Mutating a minibinder against a DUF523 domain-containing protein

The target is a DUF523 domain-containing protein from Frisingicoccus sp.

Target sequence: MKVLVSACLMGRNCKYNGGNNRNAAVLDFVKDKDVVEICPEMLSGLGAPRKSVELVQGCVRSRDGADFTREFQEGVRRAMERIRGEKIDLAVLQSRSPSCGVRQIYDGTFGKRLIDGQGLFARALSEAGIPLMDAAEVPCAGEENPL

Starting binder: QHQAEKEYMEKEYGEVDAFEEEGYTFYAAEYWDKKTGQNKVAFFDFESGKFYEILATQDEPVAEELLAMFKRAKLLNQ

The predicted pose of the binder on its target:
Amino acid sequence: MKVLVSACLMGRNCKYNGGNNRNAAVLDFVKDKDVVEICPEMLSGLGAPRKSVELVQGCVRSRDGADFTREFQEGVRRAMERIRGEKIDLAVLQSRSPSCGVRQIYDGTFGKRLIDGQGLFARALSEAGIPLMDAAEVPCAGEENPL
Amino acid sequence: QHQAEKEYMEKEYGEVDAFEEEGYTFYAAEYWDKKTGQNKVAFFDFESGKFYEILATQDEPVAEELLAMFKRAKLLNQ
């Protein structure tokens, strides 16, 4: 089984604030699987740390109004190119992320409020027919793996 | 209001959010603490004039989650 994982969940320091989102449940879930680690935001060329962003009416914007749509779209394009020809069985993606959010994303007001929706990379993966799992949905020890 | 404290937090921690929730008024900044390898939230409490910090209990917290962390941080530092 080949699993694509948001790189920050694996402990890579690619989060917008220069940290990571190392996730023990995700690490345990994929310990016996083939892993492809991807951070589409690192592939944008913006680096870590970088300004945080939210999706605002289809655009990617920072709190001060700067537009990063082109950079984020290029990051997604590069991520999809990197996995071209790979048989990805499942993508496990970082929750609430403007790139990787599966169930919810921030509403674009920078008010720390969520709406239902998907990030740019999650949408691209879904359109490619890859099953998605939000990192918050990964089974704990003793739960039956849904896939 | 409390612009100097906001600017201090911006320099020290990064992006700062302002909240007025359930009668509490505070600044919050989610940051990566390199020394401990942990995600934390730093707060400035308008009421007491004090700074607090606590481990983040949620990545990318919503306003309600930030308020819960703020209340806990205040309790631990009384």
């Amino acid at each position: 089984m080949k699993v694509l994982v948001s790189a920050c969940l694996m402990g890579r320091n690619c989060k917008y604030n220069g940290g990571n989102n190392r996730n023990a449940a995700v690490l345990d879930f994929v310990k016996d699987k083939d892993v492809v680690e991807i951070c589409p935001e690192m592939l944008s060329g913006l680096g870590a740390p970088r300004k945080s962003v939210e999706l605002v009416q289809g655009c990617v914007r920072s709190r001060d109004g700067a537009d990063f749509t082109r950079e984020f779209q290029e990051g997604v394009r590069r991520a999809m190119e990197r996995i071209r020809g790979e048989k990805i069985d499942l993508a496990v993606l970082q929750s609430r992320s403007p790139s990787c959010g599966v169930r919810q994303i921030y509403d674009g007001t920078f008010g720390k409020r969520l709406i239902d929706g998907q990030g740019l990379f999650a949408r691209a993966l879904s359109e490619a027919g890859i099953p998605l799992m939000d990192a918050a949905e990964v089974p704990c020890a003793g739960e039956e793996n849904p896939l | 209001q409390h612009q100097a404290e906001k600017e201090y937090m911006e320099k020290e921690y990064g992006e700062v959010d302002a909240f007025e929730e359930e009668g509490y008024t505070f600044y919050a900044a989610e940051y990566w603490d390199k020394k401990t390898g942990q995600n934390k939230v730093a707060f400035f409490d308008f009421e007491s004039g004090k700074f607090y910090e606590i481990l983040a209990t949620q990545d990318e917290p919503v306003a309600e989650e930030l308020l819960a962390m703020f209340k806990r941080a205040k309790l631990l530092n009384q």

All structures and binding changes described here come from computer prediction, not from laboratory measurement.

1. The first mutant is E60D. Binder E60, in a loop, forms a salt bridge with target K15, lies against target R96 and Y106, and hydrogen-bonds to both through its backbone. The mutant scores far below the starting design, and the model cannot place it reliably. Aspartate keeps the charge but is one methylene shorter, so reach or packing may be what is missing.

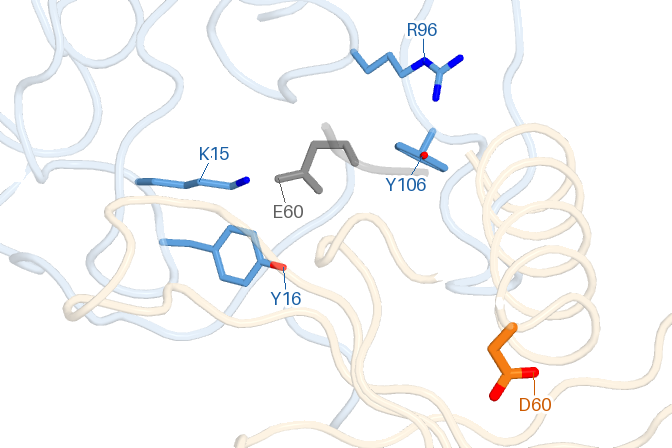
E60D overlaid on the earlier pose near target K15, Y16, R96 and Y106, with the old side chain gray, the new one orange and target residues blue. Only one of the repeated predictions is pictured each time, with dashes for its possible hydrogen bonds; only those that persist from model to model count as bonds in the text.

2. E65A removes a carboxylate in the binder's second helix that pairs with target R96. This mutant comes out far behind in the prediction. No dependable binding mode remains, suggesting that the salt bridge, which alanine cannot make, helps anchor the binder.

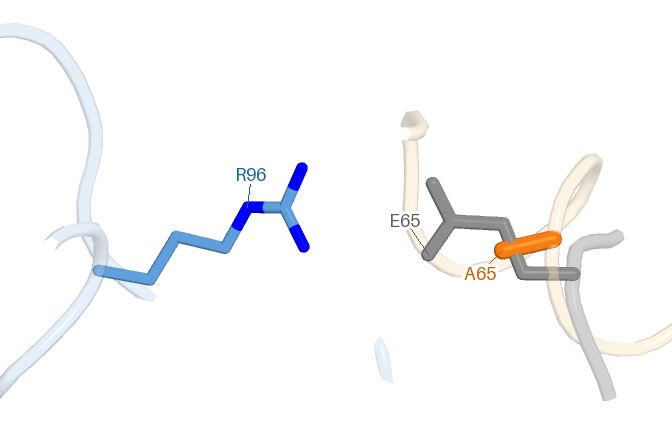
E65A beside target R96.

3. W32S changes a tryptophan in the second strand that rests on target G18, G19 and N20. The mutant underperforms heavily in silico, and its placement is uncertain. Glycines leave backbone exposed for a flat ring to cover, and serine is probably too small to do so.

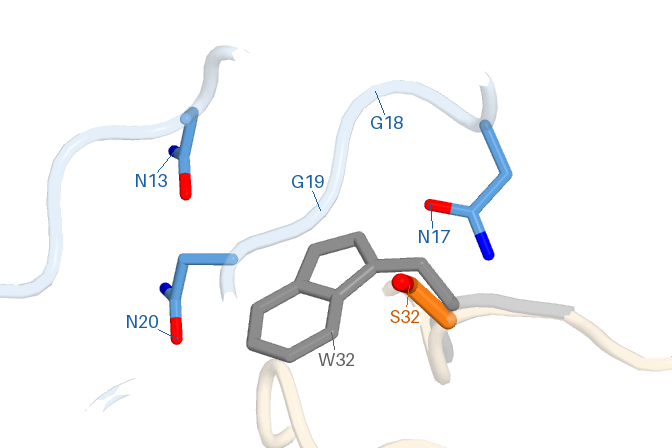
W32S overlaid on the earlier pose near target G18, G19 and N20.

4. F19I replaces a first-strand phenylalanine that leans on target K112. The mutant scores above the starting design and becomes the current lead. Isoleucine still touches K112, binder L66 now joins it there, and binder E21 gains a salt bridge with target R113, while binder Q58 loses contact with target R96. The smaller, strand-favoring side chain may let this target loop settle closer.

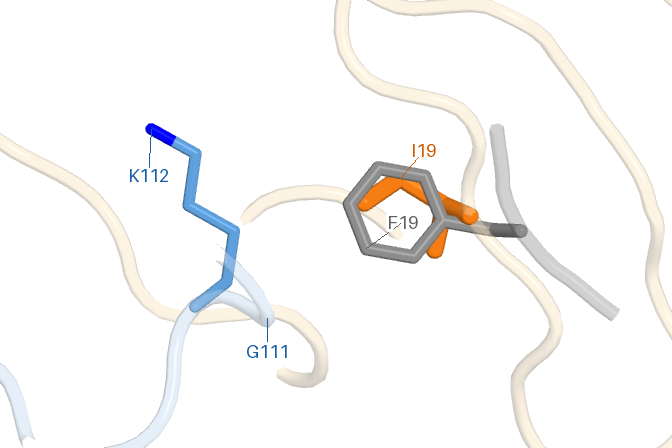
F19I beside target G111 and K112.

5. E12T alters a first-helix residue with no lasting contact with the target. The mutant scores level with the current lead and is not kept. Threonine makes no lasting contact either, as expected of a position outside the interface.

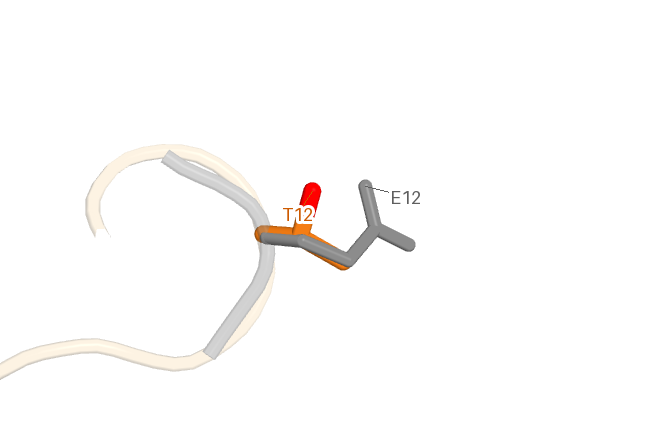
E12T, with no target residue close enough to draw.

6. E60D is now made in the F19I background, where binder E60 still pairs with target K15, touches R96 and makes backbone hydrogen bonds to R96 and Y106. It comes out far behind the current lead in the prediction. Again no reliable complex emerges, so the gain from F19I does not offset the shorter side chain.

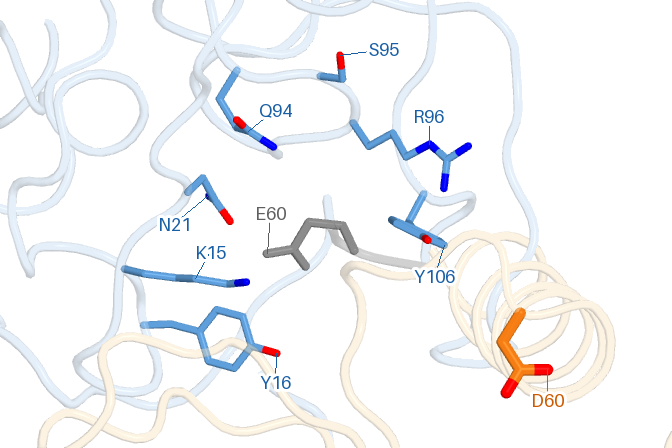
E60D overlaid on the earlier pose near target K15, R96 and Y106.

7. W32H puts an imidazole in place of the indole that covers target G19 and N20 in the current lead. The mutant scores far below the lead, with no trustworthy position on the target. A ring alone is evidently not enough, and histidine may be too small or too polar.

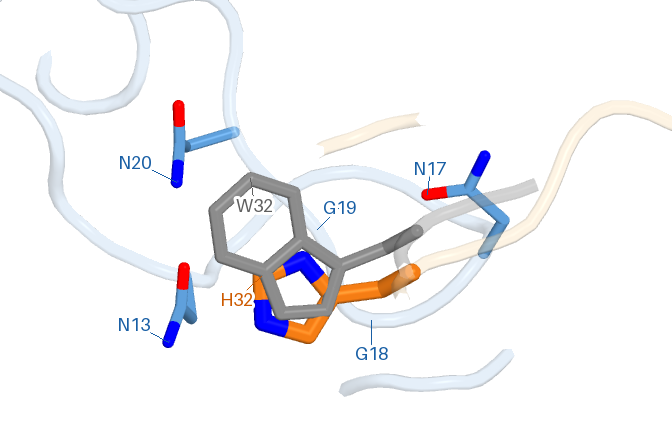
W32H overlaid on the earlier pose near target G18, G19 and N20.

8. V62T swaps a methyl for a hydroxyl in the loop before the second helix. Binder V62 touches target Y106 and L114, and its backbone hydrogen-bonds to Y106. The mutant outperforms the current lead in silico and replaces it, so later mutants carry both F19I and V62T. Threonine retains the hydrogen bond and the L114 contact but no longer lies against Y106. The contacts do not explain the gain, though a polar group of similar shape may suit a partly exposed site.

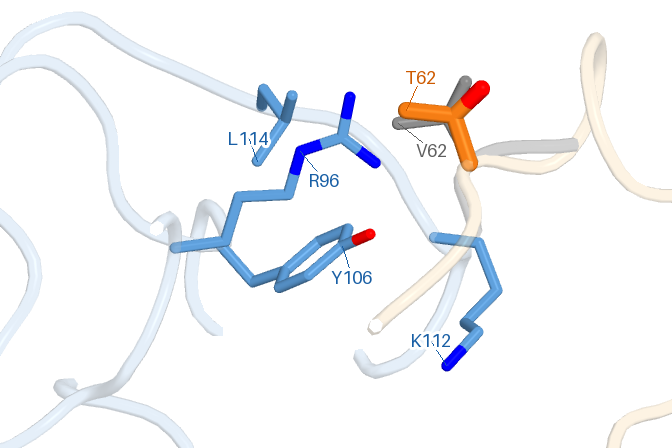
V62T among target R96, Y106, K112 and L114.

9. E60R reverses the charge of the loop residue that pairs with target K15 and lies along R96. The prediction puts the mutant about even with the current lead, which stands. Arginine keeps the backbone hydrogen bonds to target R96 and Y106 and rests against R96 and S97. Binder D59 takes over the K15 salt bridge and hydrogen-bonds to target N21, while binder E30 gains a hydrogen bond to target Y16. Since arginine is tolerated and aspartate is not, length seems to matter more than charge here, at least when a neighbor can pair with K15.

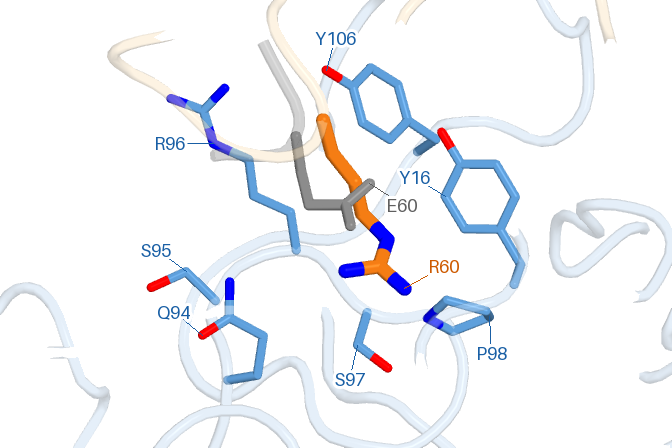
E60R near target R96, S97 and Y106.

10. L66I moves the branch point of a second-helix side chain that touches target K112. The mutant performs much like the current lead in silico and is set aside. Isoleucine keeps the contact, and binder E30 switches its salt bridge from target K15 to K112. Either aliphatic shape appears to suit the lysine's hydrocarbon stem.

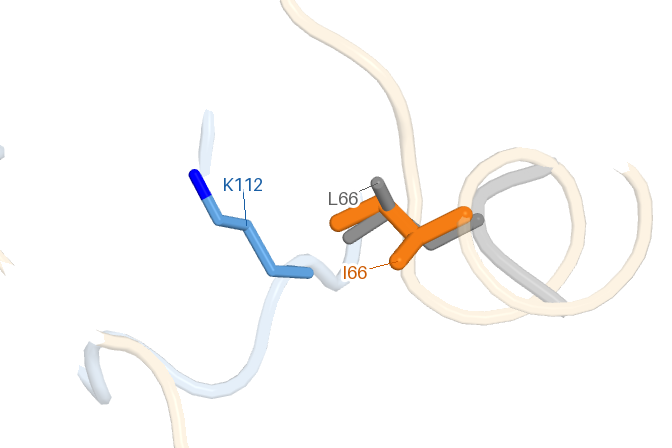
L66I beside target K112.

11. E21G removes the first-strand side chain that pairs with target R113. The score hardly moves, and the current lead stays. Glycine makes no persistent contact, while binder E30 gains a salt bridge with target K112. The R113 pair is either dispensable or compensated, so it is unlikely to be the whole reason for the F19I gain.

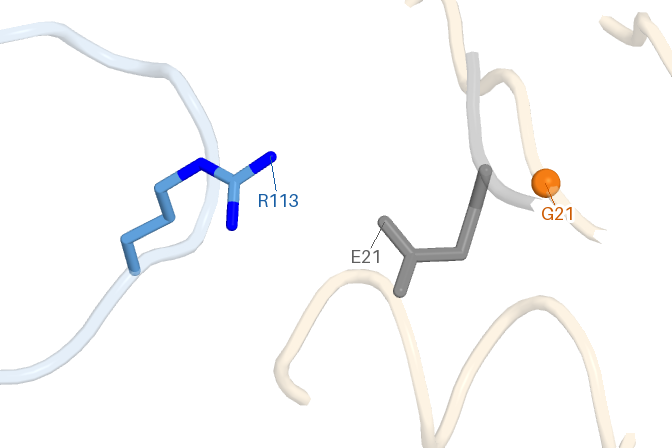
E21G near target R113.

12. E15A truncates a loop glutamate that sits against target S52, hydrogen-bonds to its side chain and backbone, and pairs with target R63. The mutant comes out behind the current lead in the prediction. Alanine only grazes S52, and binder D17 loses its salt bridge with target K112, although binder P61 gains a backbone hydrogen bond to that lysine. Loss of the carboxylate's several polar contacts is the likely cost.

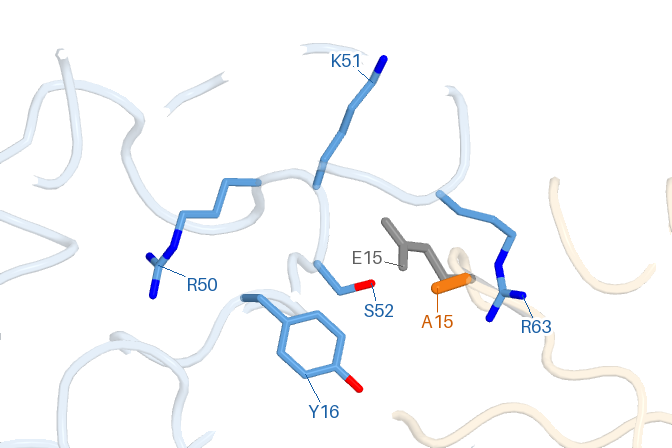
E15A near target S52 and R63.

13. P61W replaces a loop proline whose backbone hydrogen-bonds to target Y106. The mutant scores far below the current lead. The hydrogen bond survives, so the contacts do not account for the drop. Proline may hold the loop in a useful shape, or tryptophan may be too bulky.

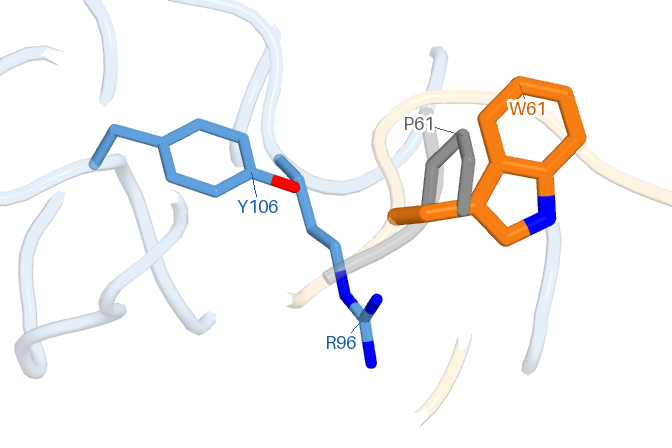
P61W beside target R96 and Y106.

14. A63E adds a carboxylate to a second-helix residue that makes a backbone-to-backbone hydrogen bond with target K112. The mutant underperforms the current lead in silico. Glutamate keeps that bond and lies against target R113, forming a salt bridge, but binder E21 loses its own bridge to R113. One ion pair merely replaces another, and the larger side chain may crowd the close backbone approach.

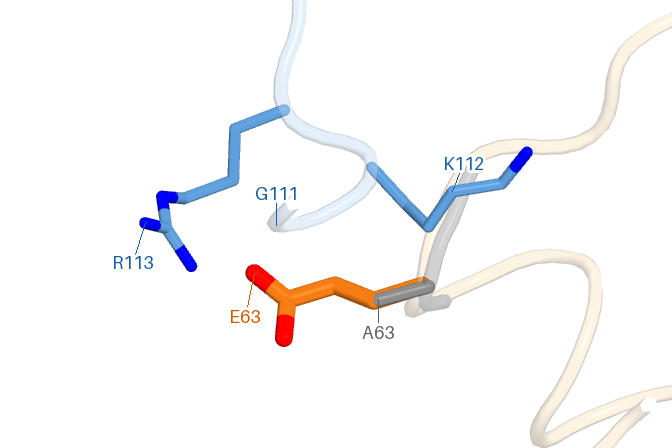
A63E beside target G111, K112 and R113.

15. W32F places a benzene ring where the second-strand tryptophan covers target G19 and N20. The mutant scores about the same as the current lead and is not adopted. Phenylalanine lies over target G18 and G19, and binder E30 trades target K15 for K112. Taken with the serine and histidine results, this suggests that the site needs a broad hydrophobic face, though not necessarily an indole.

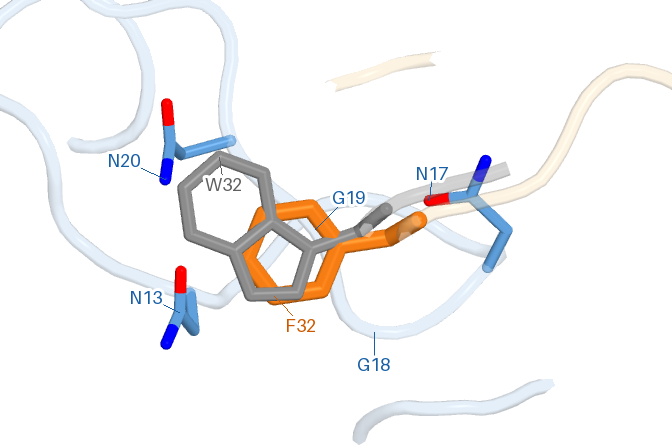
W32F beside target G18, G19 and N20.

16. E30D shortens a second-strand residue that pairs with target K15 and makes a backbone hydrogen bond to target N17. The prediction shows little difference, leaving the current lead in place. Aspartate keeps the hydrogen bond but loses the salt bridge, perhaps at little cost because binder E60 also pairs with K15 in the lead.

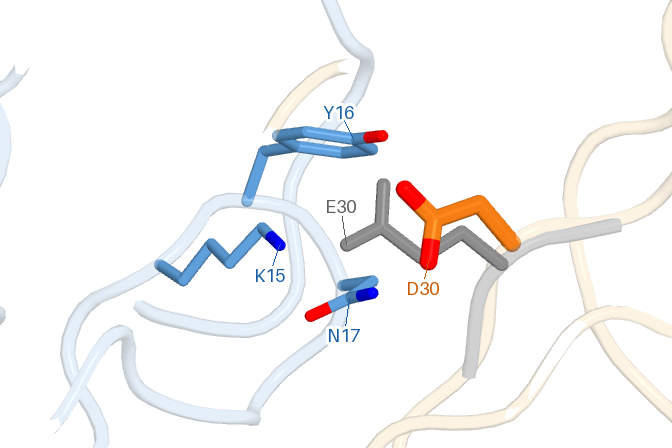
E30D near target K15, Y16 and N17.

17. Q58Y changes a loop glutamine that touches target R96 in the current lead. The mutant ties with the lead in silico and is not carried forward. Tyrosine finds no stable contact, and binder E30 again shifts from target K15 to K112. The glutamine's contact probably contributes little.

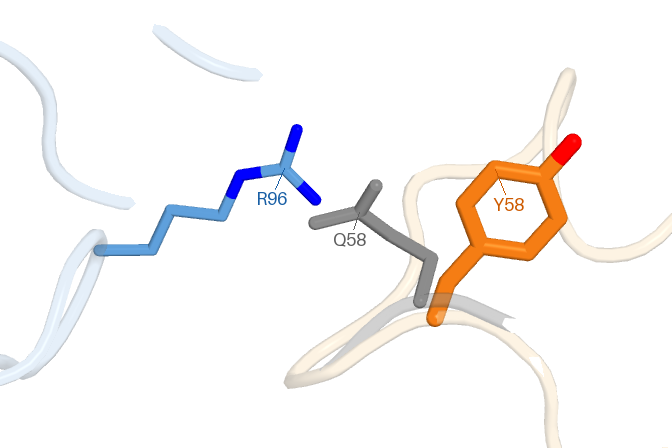
Q58Y near target R96.

18. D17S neutralizes a first-strand aspartate that lies against target K112 and forms salt bridges with both K112 and R63. The mutant scores close to the current lead, which is retained. Serine makes only a hydrogen bond to R63. A small polar group may suffice, given that other binder residues engage both partners in the lead.

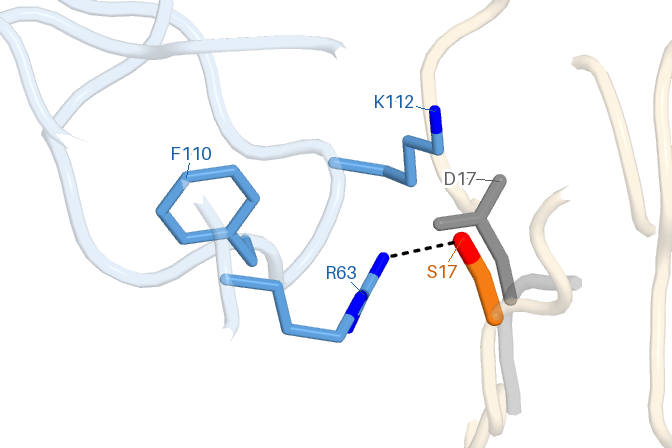
D17S near target R63, F110 and K112.

The best design overall carries F19I and V62T. It scores far above the starting binder, and its interface is predicted with confidence.

Final binder: QHQAEKEYMEKEYGEVDAIEEEGYTFYAAEYWDKKTGQNKVAFFDFESGKFYEILATQDEPTAEELLAMFKRAKLLNQ

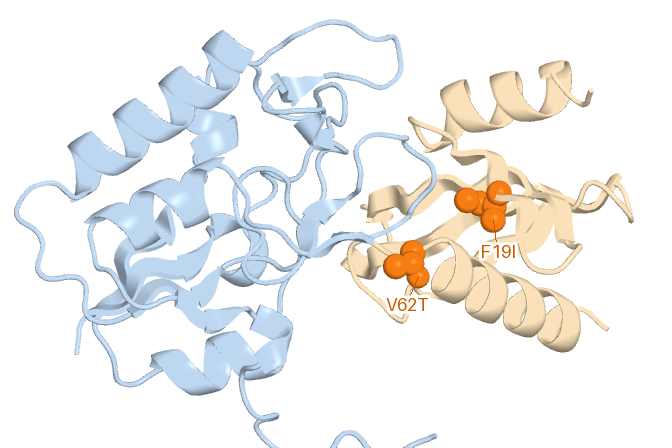
The final complex, with the target pale blue, the binder pale orange and side chains that differ from the start as orange spheres.

Against this target, the predictions favor a binder whose residues 60 to 63 make backbone hydrogen bonds to target R96, Y106 and K112. That stretch does best with a long side chain at 60 (glutamate or arginine), proline at 61, threonine at 62 and alanine at 63. The interface also rests on binder E65 pairing with target R96, tryptophan or phenylalanine at 32 covering the target's glycine-rich loop, and binder E15 engaging target S52 and R63. Isoleucine is preferred to phenylalanine at 19, although it is not among the steady contacts in the final model.

The predictions disfavor aspartate at 60, serine or histidine at 32, alanine at 15 or 65, tryptophan at 61 and glutamate at 63. Binder positions 12, 17, 21, 30, 58 and 66 each tolerate the one mutation tried. Although the site is rich in lysine and arginine, several salt bridges can be given up singly at little predicted cost, and a new one is no guarantee of a gain.